The starting design was an antibody Fv, made of a heavy-chain (HC) and a light-chain (LC) variable domain, set against the large ribosomal subunit protein uL18 of Lactobacillus delbrueckii subsp. bulgaricus.

Target sequence: MISKPDKNKLRLKRHRRVRGKISGTAERPRLSVFRSNTNIYAQLIDDVAGVTLASASTLDKSVSKDATKVEQAQAVGKAIAEAGKAKGITEVVFDRGGYIYHGRVKALADAARENGLEF

Starting design: VH: QVQLVQSGAEVKKPGASVKVSCKASGYTFTEHFLHWVRQAPGQGLEWMGTILPLSGKANYAQKFQGRVSMTRDTSTSTVYMELSSLRYEDTAVYYCARAIQIDDEGYGFIYGGGLYYWGQGTLVTVSS VL: QSVLTQPASVSGSPGQSITISCTGTSSNIGGYHYVSWYQQHPGKAPKLMIYENSKRPSGVSSRFSGSKSGNTASLTISGLQAEDEADYYCFSRDINNQKVFGGGTKLTVL

Computed backbone of the complex, before any changes:
């Protein structure tokens, strides 16, 4: 059976191409998003140093499993913004990971902005 | 077309307050930071602070902390800058400005550029 | 006085190249801080010429270029023209999220 191209593989190919041109730094970290069917994950990354400065996800105990997927994404956006601010991070490059900017990804981004990250 | 239209010129006495408005149109008002920048006659540009209309939260330049307040009204897409305890040296043109937002069309990055969109400026004169 | 130091004035003849400097510290210009540049003609609002150290927004001539080395950012204007006569400001964000303009440079085209 010949399979169709994997959407995740195509997304990762686009993402790798663009990420090569845009990098997170200590002064403007990359806010990276990964979305599975049931969870959403966020990281603040310094690509120059090769380190993750902060992370948050719907797997965190502070994120209610009873909330809608959009509300859970909002909680992750708030959490990553607060973690970033605790480390003096105020400006980021938002990296939506090849996802379309809507739904849970947009909800995460809007909450991050609302809680103090500039992008 | 993005537009930032500011309120008209004001004359105030020392010790008074002034509230300058900036009405935004042509974009989703709540999703973009607005900055305030002033320029005294014959002088350079001076950043005063920024506000995110979505939350109403502001970050002020340290020089103006305690005298400046930035607020917004989402129903009218308007941001306000209020400067209190006015002094003669507060005589300036006050600008609102919004950064260009870079979205590289499906490449996955969104980030802020420089202050591309500017209001026309509001002259505030402090004199007795 | 601004913590970002620019020369008060520079001048050049039509067709020449000139460079305007903006010097700060590792806390506001150096490292991975992002610098933008603004042009301002008398009586008008500033116009963004360069952002992210070297990028031009749509509608800005390729005669304008930006660069950064160490704690000094530079705006270079090639093929100088009469309309380039204006005030020029650098702008950056420090590590405390305080944004700052340079003191400004008056460019005269002779």
């Amino acid at each position: 059976m010949i399979s169709k191209p994997d959407k995740n593989k195509l997304r990762l190919k686009r993402h790798r191409r663009v990420r090569g041109k845009i990098s997170g730094t200590a002064e403007r970290p990359r806010l990276s998003v990964f979305r599975s069917n049931t969870n959403i994950y966020a990281q603040l990354i310094d690509d120059v140093a090769g380190v993750t400065l902060a992370s948050a996800s719907t797997l965190d105990k502070s994120v209610s499993k009873d909330a809608t997927k959009v509300e859970q994404a909002q909680a992750v956006g708030k959490a990553i913004a607060e973690a970033g601010k605790a480390k003096g991070i105020t400006e980021v490059v938002f990296d939506r990971g090849g996802y379309i900017y809507h739904g849970r990804v947009k909800a995460l981004a809007d909450a991050a902005r609302e809680n103090g990250l500039e992008f | 077309q993005v537009q930032l239209v500011q309120s008209g010129a004001e004359v105030k006495k020392p010790g008074a307050s002034v509230k300058v408005s900036c009405k935004a149109s042509g974009y989703t008002f709540t999703e973009h930071f607005l900055h305030w920048v002033r320029q005294a006659p014959g002088q350079g540009l001076e950043w005063m602070g920024t506000i995110l209309p979505l939350s109403g939260k502001a970050n002020y330049a340290q020089k103006f902390q305690g005298r400046v307040s930035m607020t917004r009204d989402t129903s009218t897409s308007t941001v306000y800058m209020e400067l209190s305890s006015l002094r003669y040296e507060d005589t300036a043109v006050y600008y609102c400005a919004r950064a260009i937002q870079i979205d590289d069309e499906g490449y996955g990055f969104i980030y802020g550029g420089g202050l591309y969109y500017w209001g026309q400026g509001t002259l505030v004169t402090v004199s007795s | 006085q601004s913590v970002l130091t620019q020369p008060a004035s520079v001048s050049g003849s039509p067709g020449q190249s000139i460079t305007i400097s903006c010097t700060g510290t590792s806390s506001n210009i150096g490292g991975y801080h992002y610098v933008s540049w603004y042009q301002q003609h008398p009586g008008k609002a500033p116009k963004l010429m360069i952002y992210e150290n070297s990028k031009r927004p749509s509608g800005v001539s390729s005669r304008f270029s930006g660069s950064k080395s160490g704690n000094t950012a530079s705006l270079t204007i090639s093929g100088l023209q009469a309309e380039d006569e204006a005030d020029y400001y650098c702008f950056s964000r420090d590590i405390n999220n305080q944004k700052v303009f340079g003191g400004g440079t008056k460019l005269t085209v002779l």

All structures and binding outcomes here were computed by a predictive model, and none was measured experimentally. Residues are numbered sequentially along each chain, without an antibody numbering scheme.

CDR-H3 lay along a target strand, with HC G108 and HC I110 forming backbone-to-backbone hydrogen bonds to target R96 and F94. Between them, HC F109 rested against target V18, R19, I22, V93 and D95. CDR-H1 and CDR-H2 reached a target helix, where HC E31 formed a salt bridge with K106 and HC L52, L54 and S55 covered R113 and E114.

The light chain met the target's loops. CDR-L1 lay over T25, E27, R28 and V48, while LC E52, R93 and K99 formed salt bridges with target R28, E91 and E118, respectively. Each trial was built on the current lead and compared with it, beginning with this design.

## Trial 1: HC position 112

The first mutation was G to M at position 112 of the HC, in CDR-H3. The glycine only grazed target R28 and F119. The predicted effect was positive, and the variant became the current lead.

HC M112 packed against target E118 and F119, at the very end of the target chain. Methionine's flexible, nonpolar side chain can fit against an aromatic ring and the carbon stem of a glutamate, so it probably filled space that glycine had left empty.

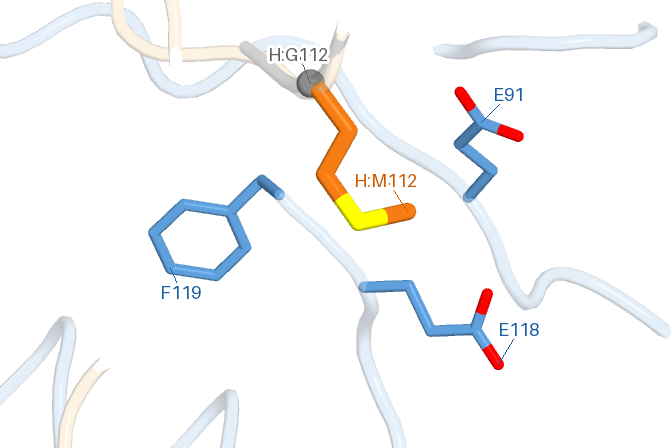
G to M at HC position 112 near target E91, E118 and F119, with the old side chain gray, the new one orange and target residues blue. Throughout, dashed lines are the polar contacts of just the one model drawn; the discussion ignores those that don't recur across predictions.

## Trial 2: LC position 34

In CDR-L1, the mutation was Y to F at position 34 of the LC. In the current lead, this tyrosine both packed against target R28 and hydrogen-bonded to it. The variant was predicted to bind worse and was set aside.

LC F34 kept the packing but had no hydroxyl to make the bond. Nearby, LC Y32 left target V48 and picked up E27. The lost bond may have mattered in these surroundings, though the neighbor's shift could equally have contributed.

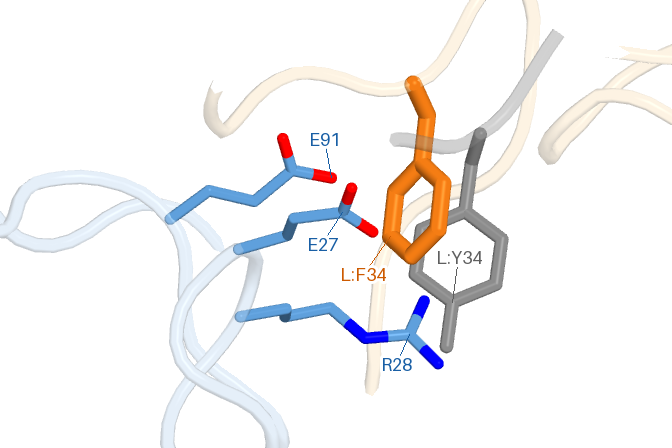
Y to F at LC position 34, with target E27, R28 and E91.

## Trial 3: HC position 110

This trial changed I to K at position 110 of the HC. The isoleucine, in CDR-H3, bonded through its backbone to target F94 and packed against F94 and Y101. The mutation was predicted to be tolerated, with no clear gain, so the lead kept isoleucine.

HC K110 preserved these contacts. A backbone hydrogen bond does not require a particular side chain, and lysine's long carbon stem could plausibly stand in for isoleucine against the aromatic rings.

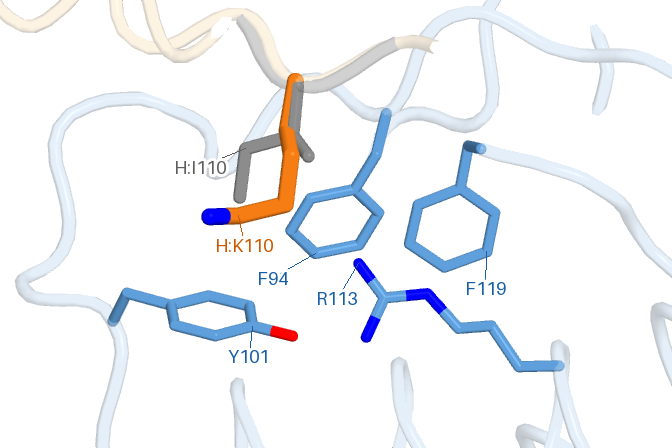
I to K at HC position 110, with target F94, Y101, R113 and F119.

## Trial 4: HC position 102

Also in CDR-H3, the next mutation was I to V at position 102 of the HC, a residue with no consistent target contact. The predicted effect was neutral, and the current lead stayed.

HC V102 made no lasting contact either. Trimming one carbon from a side chain away from the target presumably left the interface undisturbed.

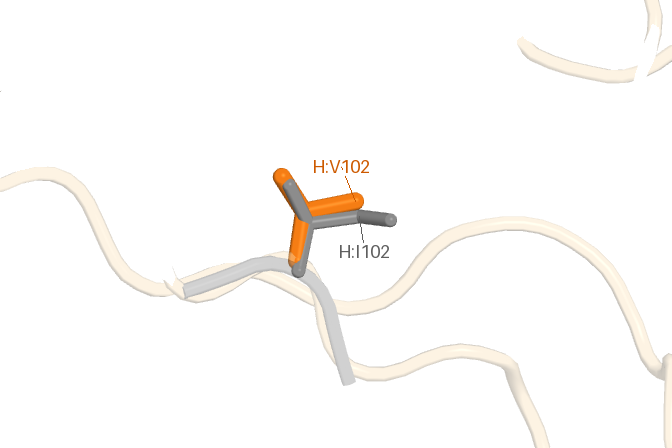
I to V at HC position 102, with no target residue near enough to be drawn.

## Trial 5: LC position 33

The mutation H to N at position 33 of the LC replaced a CDR-L1 histidine that rested on target E27. The variant was inferior by the score and was not kept.

LC N33 still touched E27, and LC Y32 gained packing and a backbone hydrogen bond there. In CDR-L3, however, LC R93 lost its salt bridge to target E91. The histidine ring may have helped position the surrounding loops, with the new contacts failing to repay the lost charge pair.

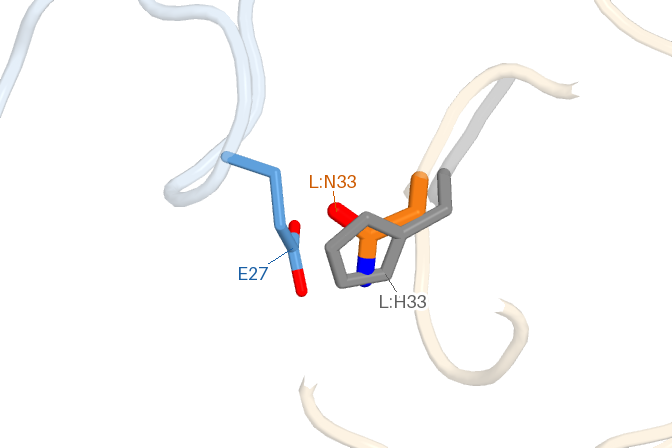
H to N at LC position 33, beside target E27.

## Trial 6: HC position 106

Here the mutation was G to M at position 106 of the HC, where the CDR-H3 glycine just brushed target V18. It was predicted to be advantageous and joined HC M112 in the current lead.

HC M106 made only a glancing contact with target R17, so the contacts do not explain the gain. Replacing glycine restricts a backbone and might have steadied the long loop, but that is conjecture.

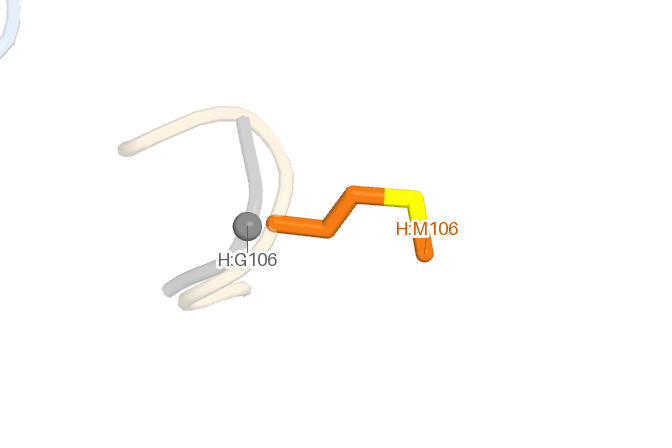
G to M at HC position 106, with no target residue close enough to appear.

## Trial 7: HC positions 107 and 111

Two CDR-H3 mutations came together: Y to L at position 107 and Y to F at position 111 of the HC. In the current lead, HC Y107 packed against target K21, and HC Y111 against R28 and V93. The predicted effect was strongly negative, and both tyrosines were retained.

The model could not place the variant on the target with confidence, so there were no reliable new contacts to read. One mutation removed an aromatic ring and both removed a hydroxyl. These features may have supported the loop's fit, but neither position can be blamed individually.

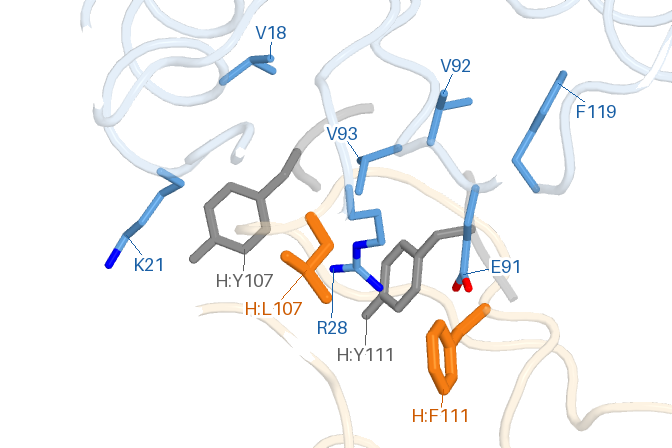
Y to L at HC position 107 and Y to F at HC position 111, overlaid on the earlier design's pose, with target residues including K21, R28 and V93.

## Trial 8: HC positions 33 and 108

This trial combined F to A at position 33 and G to K at position 108 of the HC. HC F33, in CDR-H1, lay against target E118, and HC G108 made the backbone bond to R96. The pair was predicted to bind much worse and was discarded.

HC A33 hardly reached E118. HC K108 kept the backbone bond and packed against target R96 and G97, but brought its positive charge close to that of R96. Elsewhere, HC L52 moved from target R113 to G116, HC S55 left E114, HC F109 gained R30, and LC K99 lost its salt bridge to E118. Lost packing and charge repulsion were both plausible causes, and the trial did not separate them.

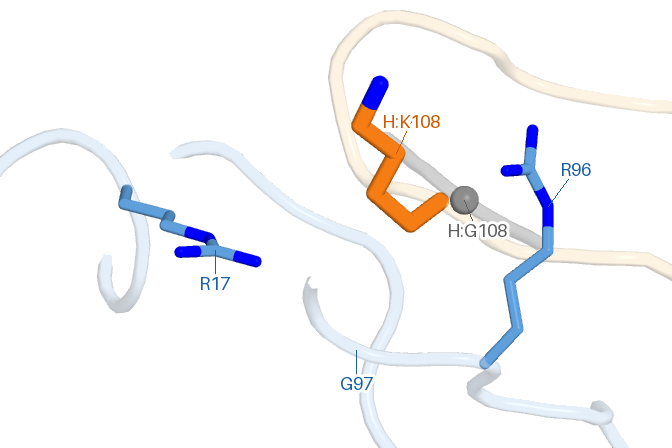
G to K at HC position 108, with target R17, R96 and G97.

## Trial 9: LC positions 93 and 97

In CDR-L3, the mutations were R to K at position 93 and N to T at position 97 of the LC. LC R93 bonded to the backbone of target E27 and made both packing and a salt bridge with E91. LC N97 packed against target T90 and hydrogen-bonded to it. Together the mutations were predicted to be damaging, and the lead was unchanged.

LC K93 kept only the bond to E27, while LC T97 touched T90 without bonding. Arginine's broad guanidinium group can engage several partners at once, and asparagine's amide reaches farther than threonine's hydroxyl. Either loss might explain why such conservative mutations had a cost.

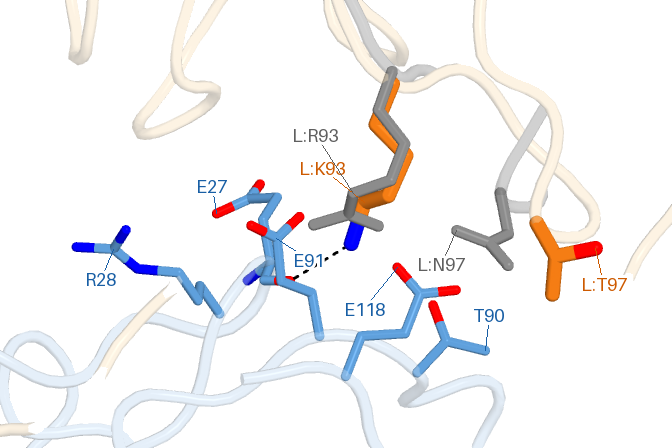
R to K at LC position 93 and N to T at LC position 97, with target E27, R28, T90, E91 and E118.

## Trial 10: HC position 52

The mutation L to Y at position 52 of the HC altered a CDR-H2 residue that lay against R113 on the target helix. The variant was about level by the score, so leucine stayed.

HC Y52 covered both R113 and E114, and LC N97 gained a hydrogen bond to the backbone of target G88. The site apparently had room for a ring, but extra contact did not bring stronger predicted binding.

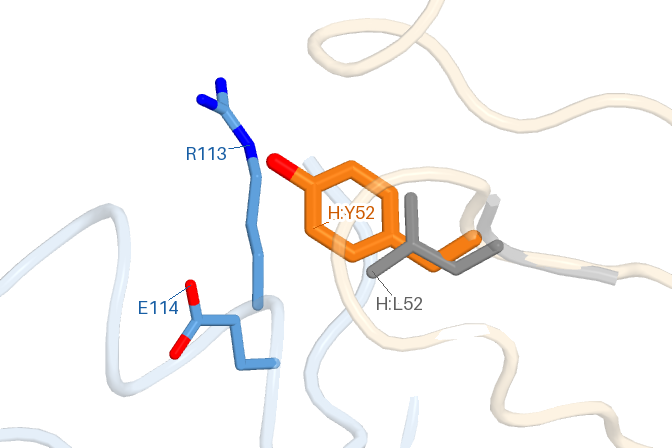
L to Y at HC position 52, with target R113 and E114.

## Trial 11: LC position 32

Next came Y to N at position 32 of the LC. This CDR-L1 tyrosine packed against target T25 and V48. The predicted effect was negative, and the mutation was dropped.

LC N32 lost both partners and settled against target E27. Contacts appeared elsewhere: HC L54 touched target D110, HC K57 bonded to the backbone of E114, and LC R93 bonded to T90. These apparently did not make up for a small polar side chain's failure to span T25 and V48.

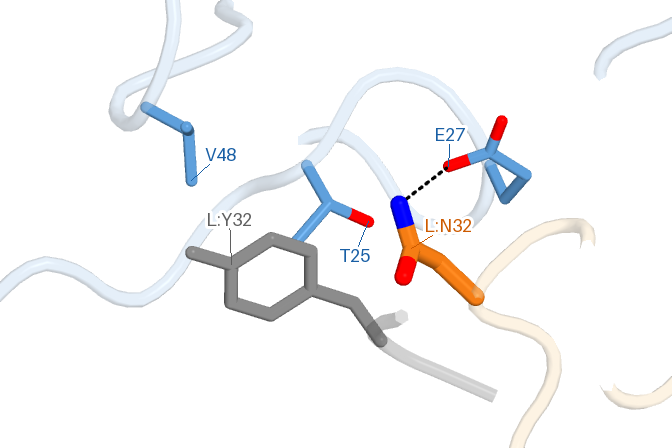
Y to N at LC position 32, with target T25, E27 and V48.

## Trial 12: LC positions 34 and 52

This trial paired Y to L at position 34 with E to D at position 52 of the LC. Both residues engaged target R28, the tyrosine by packing and a hydrogen bond, and the CDR-L2 glutamate by a salt bridge. The variant was superior by the score, and both mutations entered the current lead.

LC L34 packed against R28, and LC D52 kept the salt bridge. The hydrogen bond was gone, as in trial 2, so it was not indispensable. The two shorter side chains may have accommodated the arginine better together, but the contacts do not show why, and neither mutation can be credited alone.

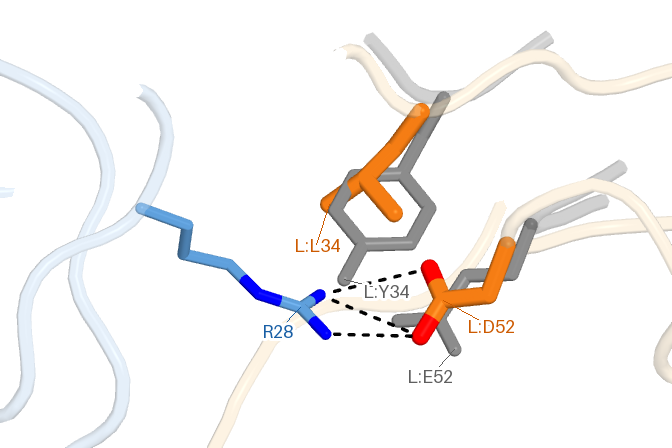
Y to L at LC position 34 and E to D at LC position 52, around target R28.

## Trial 13: HC positions 105 and 109

The mutations were E to F at position 105 and F to K at position 109 of the HC, both in CDR-H3. HC E105 only skimmed target R96, while HC F109 by now packed against S23, V93 and D95. This combination was predicted to bind worse and was not carried forward.

HC F105 remained barely in touch with R96. HC K109 kept V93 and D95 but lost S23 and formed no salt bridge with D95, while HC Y107 gained target G20. Lysine may have filled the site less well than a ring, although removing a negative charge near R96 could also have contributed.

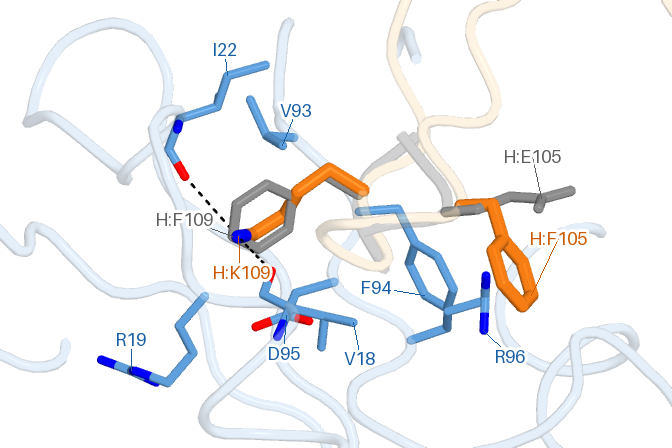
E to F at HC position 105 and F to K at HC position 109, with target residues including V93, D95 and R96.

## Trial 14: LC position 32

The mutation Y to P at position 32 of the LC again replaced the tyrosine lying on target T25 and V48. It was predicted to be severely damaging, and the current lead stood.

LC P32 touched E27 instead, and LC N97 lost a hydrogen bond that it made to target E118 in the lead. Like asparagine, proline gave up the original packing. It also constrains the backbone, which may have distorted CDR-L1 and added to the cost.

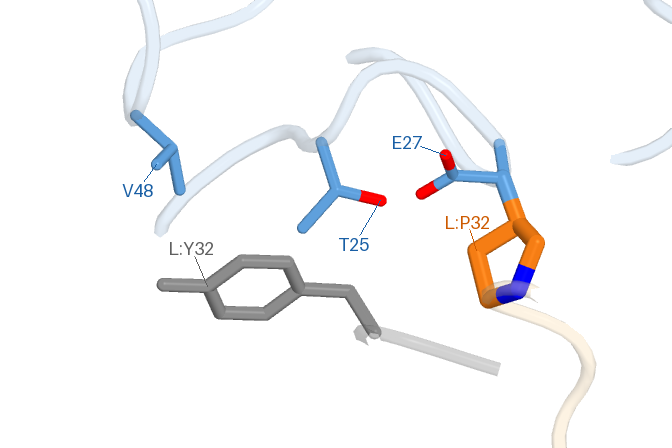
Y to P at LC position 32, with target T25, E27 and V48.

## Trial 15: HC position 105 and LC position 32

This trial combined E to F at position 105 of the HC with Y to D at position 32 of the LC. The glutamate lightly touched target R96, and the tyrosine covered T25 and V48. The variant was inferior by the score, and neither mutation was kept.

HC F105 again only grazed R96. LC D32 held on to T25 but traded V48 for E27, an unpromising neighbor for another acid. Every replacement of this tyrosine lost V48, which suggests that its reach mattered. The HC mutation was never tried alone, however, so its share remained unknown.

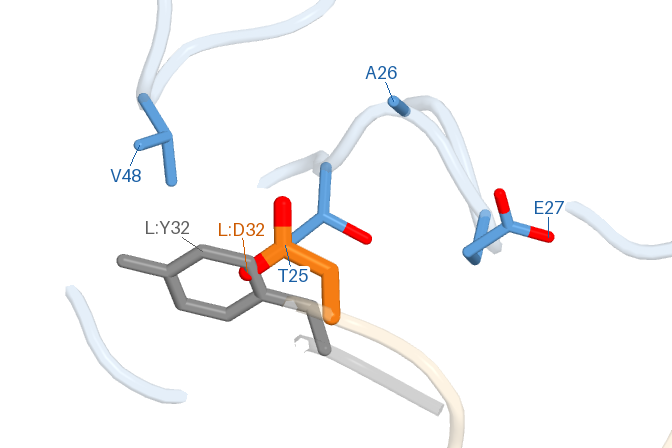
Y to D at LC position 32, with target T25, A26, E27 and V48.

## The final design

The best design was the lead from trial 12. It carried G to M at HC positions 106 and 112, Y to L at LC position 34 and E to D at LC position 52. It was predicted to bind far better than the starting design, with a confidently modelled interface.

Final design: VH: QVQLVQSGAEVKKPGASVKVSCKASGYTFTEHFLHWVRQAPGQGLEWMGTILPLSGKANYAQKFQGRVSMTRDTSTSTVYMELSSLRYEDTAVYYCARAIQIDDEMYGFIYMGGLYYWGQGTLVTVSS VL: QSVLTQPASVSGSPGQSITISCTGTSSNIGGYHLVSWYQQHPGKAPKLMIYDNSKRPSGVSSRFSGSKSGNTASLTISGLQAEDEADYYCFSRDINNQKVFGGGTKLTVL

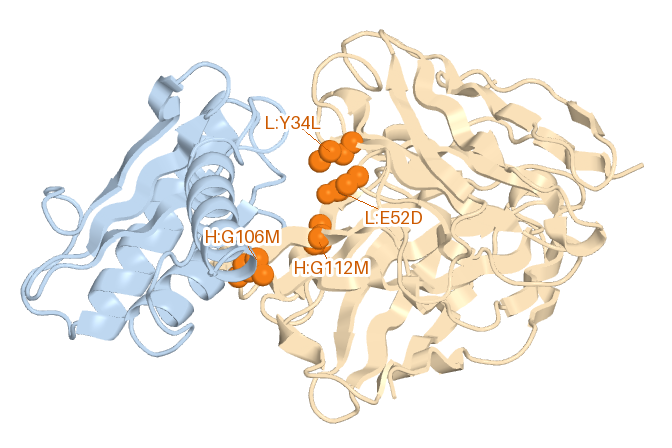
The whole final complex, with the target pale blue, the binder pale orange and side chains that differ from the start shown as orange spheres.

## What this target wants

The predictions favored a CDR-H3 that paired its backbone with target F94 and R96 through HC G108 and I110, with lysine also tolerated at position 110. Around that pairing, the best design kept aromatic side chains at HC positions 107, 109 and 111, though these were tested only in paired mutations. Methionine was favored at HC position 112, against target E118 and F119, and at HC position 106, for less clear reasons.

On the light chain, the predictions favored a large ring at position 32 to span target T25 and V48, and histidine at position 33 beside E27. Target R28 was best served by LC L34 and D52 together, a nonpolar side chain and a short acid. LC R93 and N97 were preferred as a pair for target E27, T90 and E91.

The final model also held salt bridges from HC E31, HC D103 and LC K99 to target K106, R96 and E118, none probed by mutating those binder residues. Against the target helix, HC position 52 accepted either leucine or tyrosine.

The predictions argued against small residues at LC position 32, especially proline, and against phenylalanine alone at LC position 34. The other large predicted losses came from replacing HC Y107 and Y111 together, and from shrinking HC F33 while placing a positive charge beside target R96.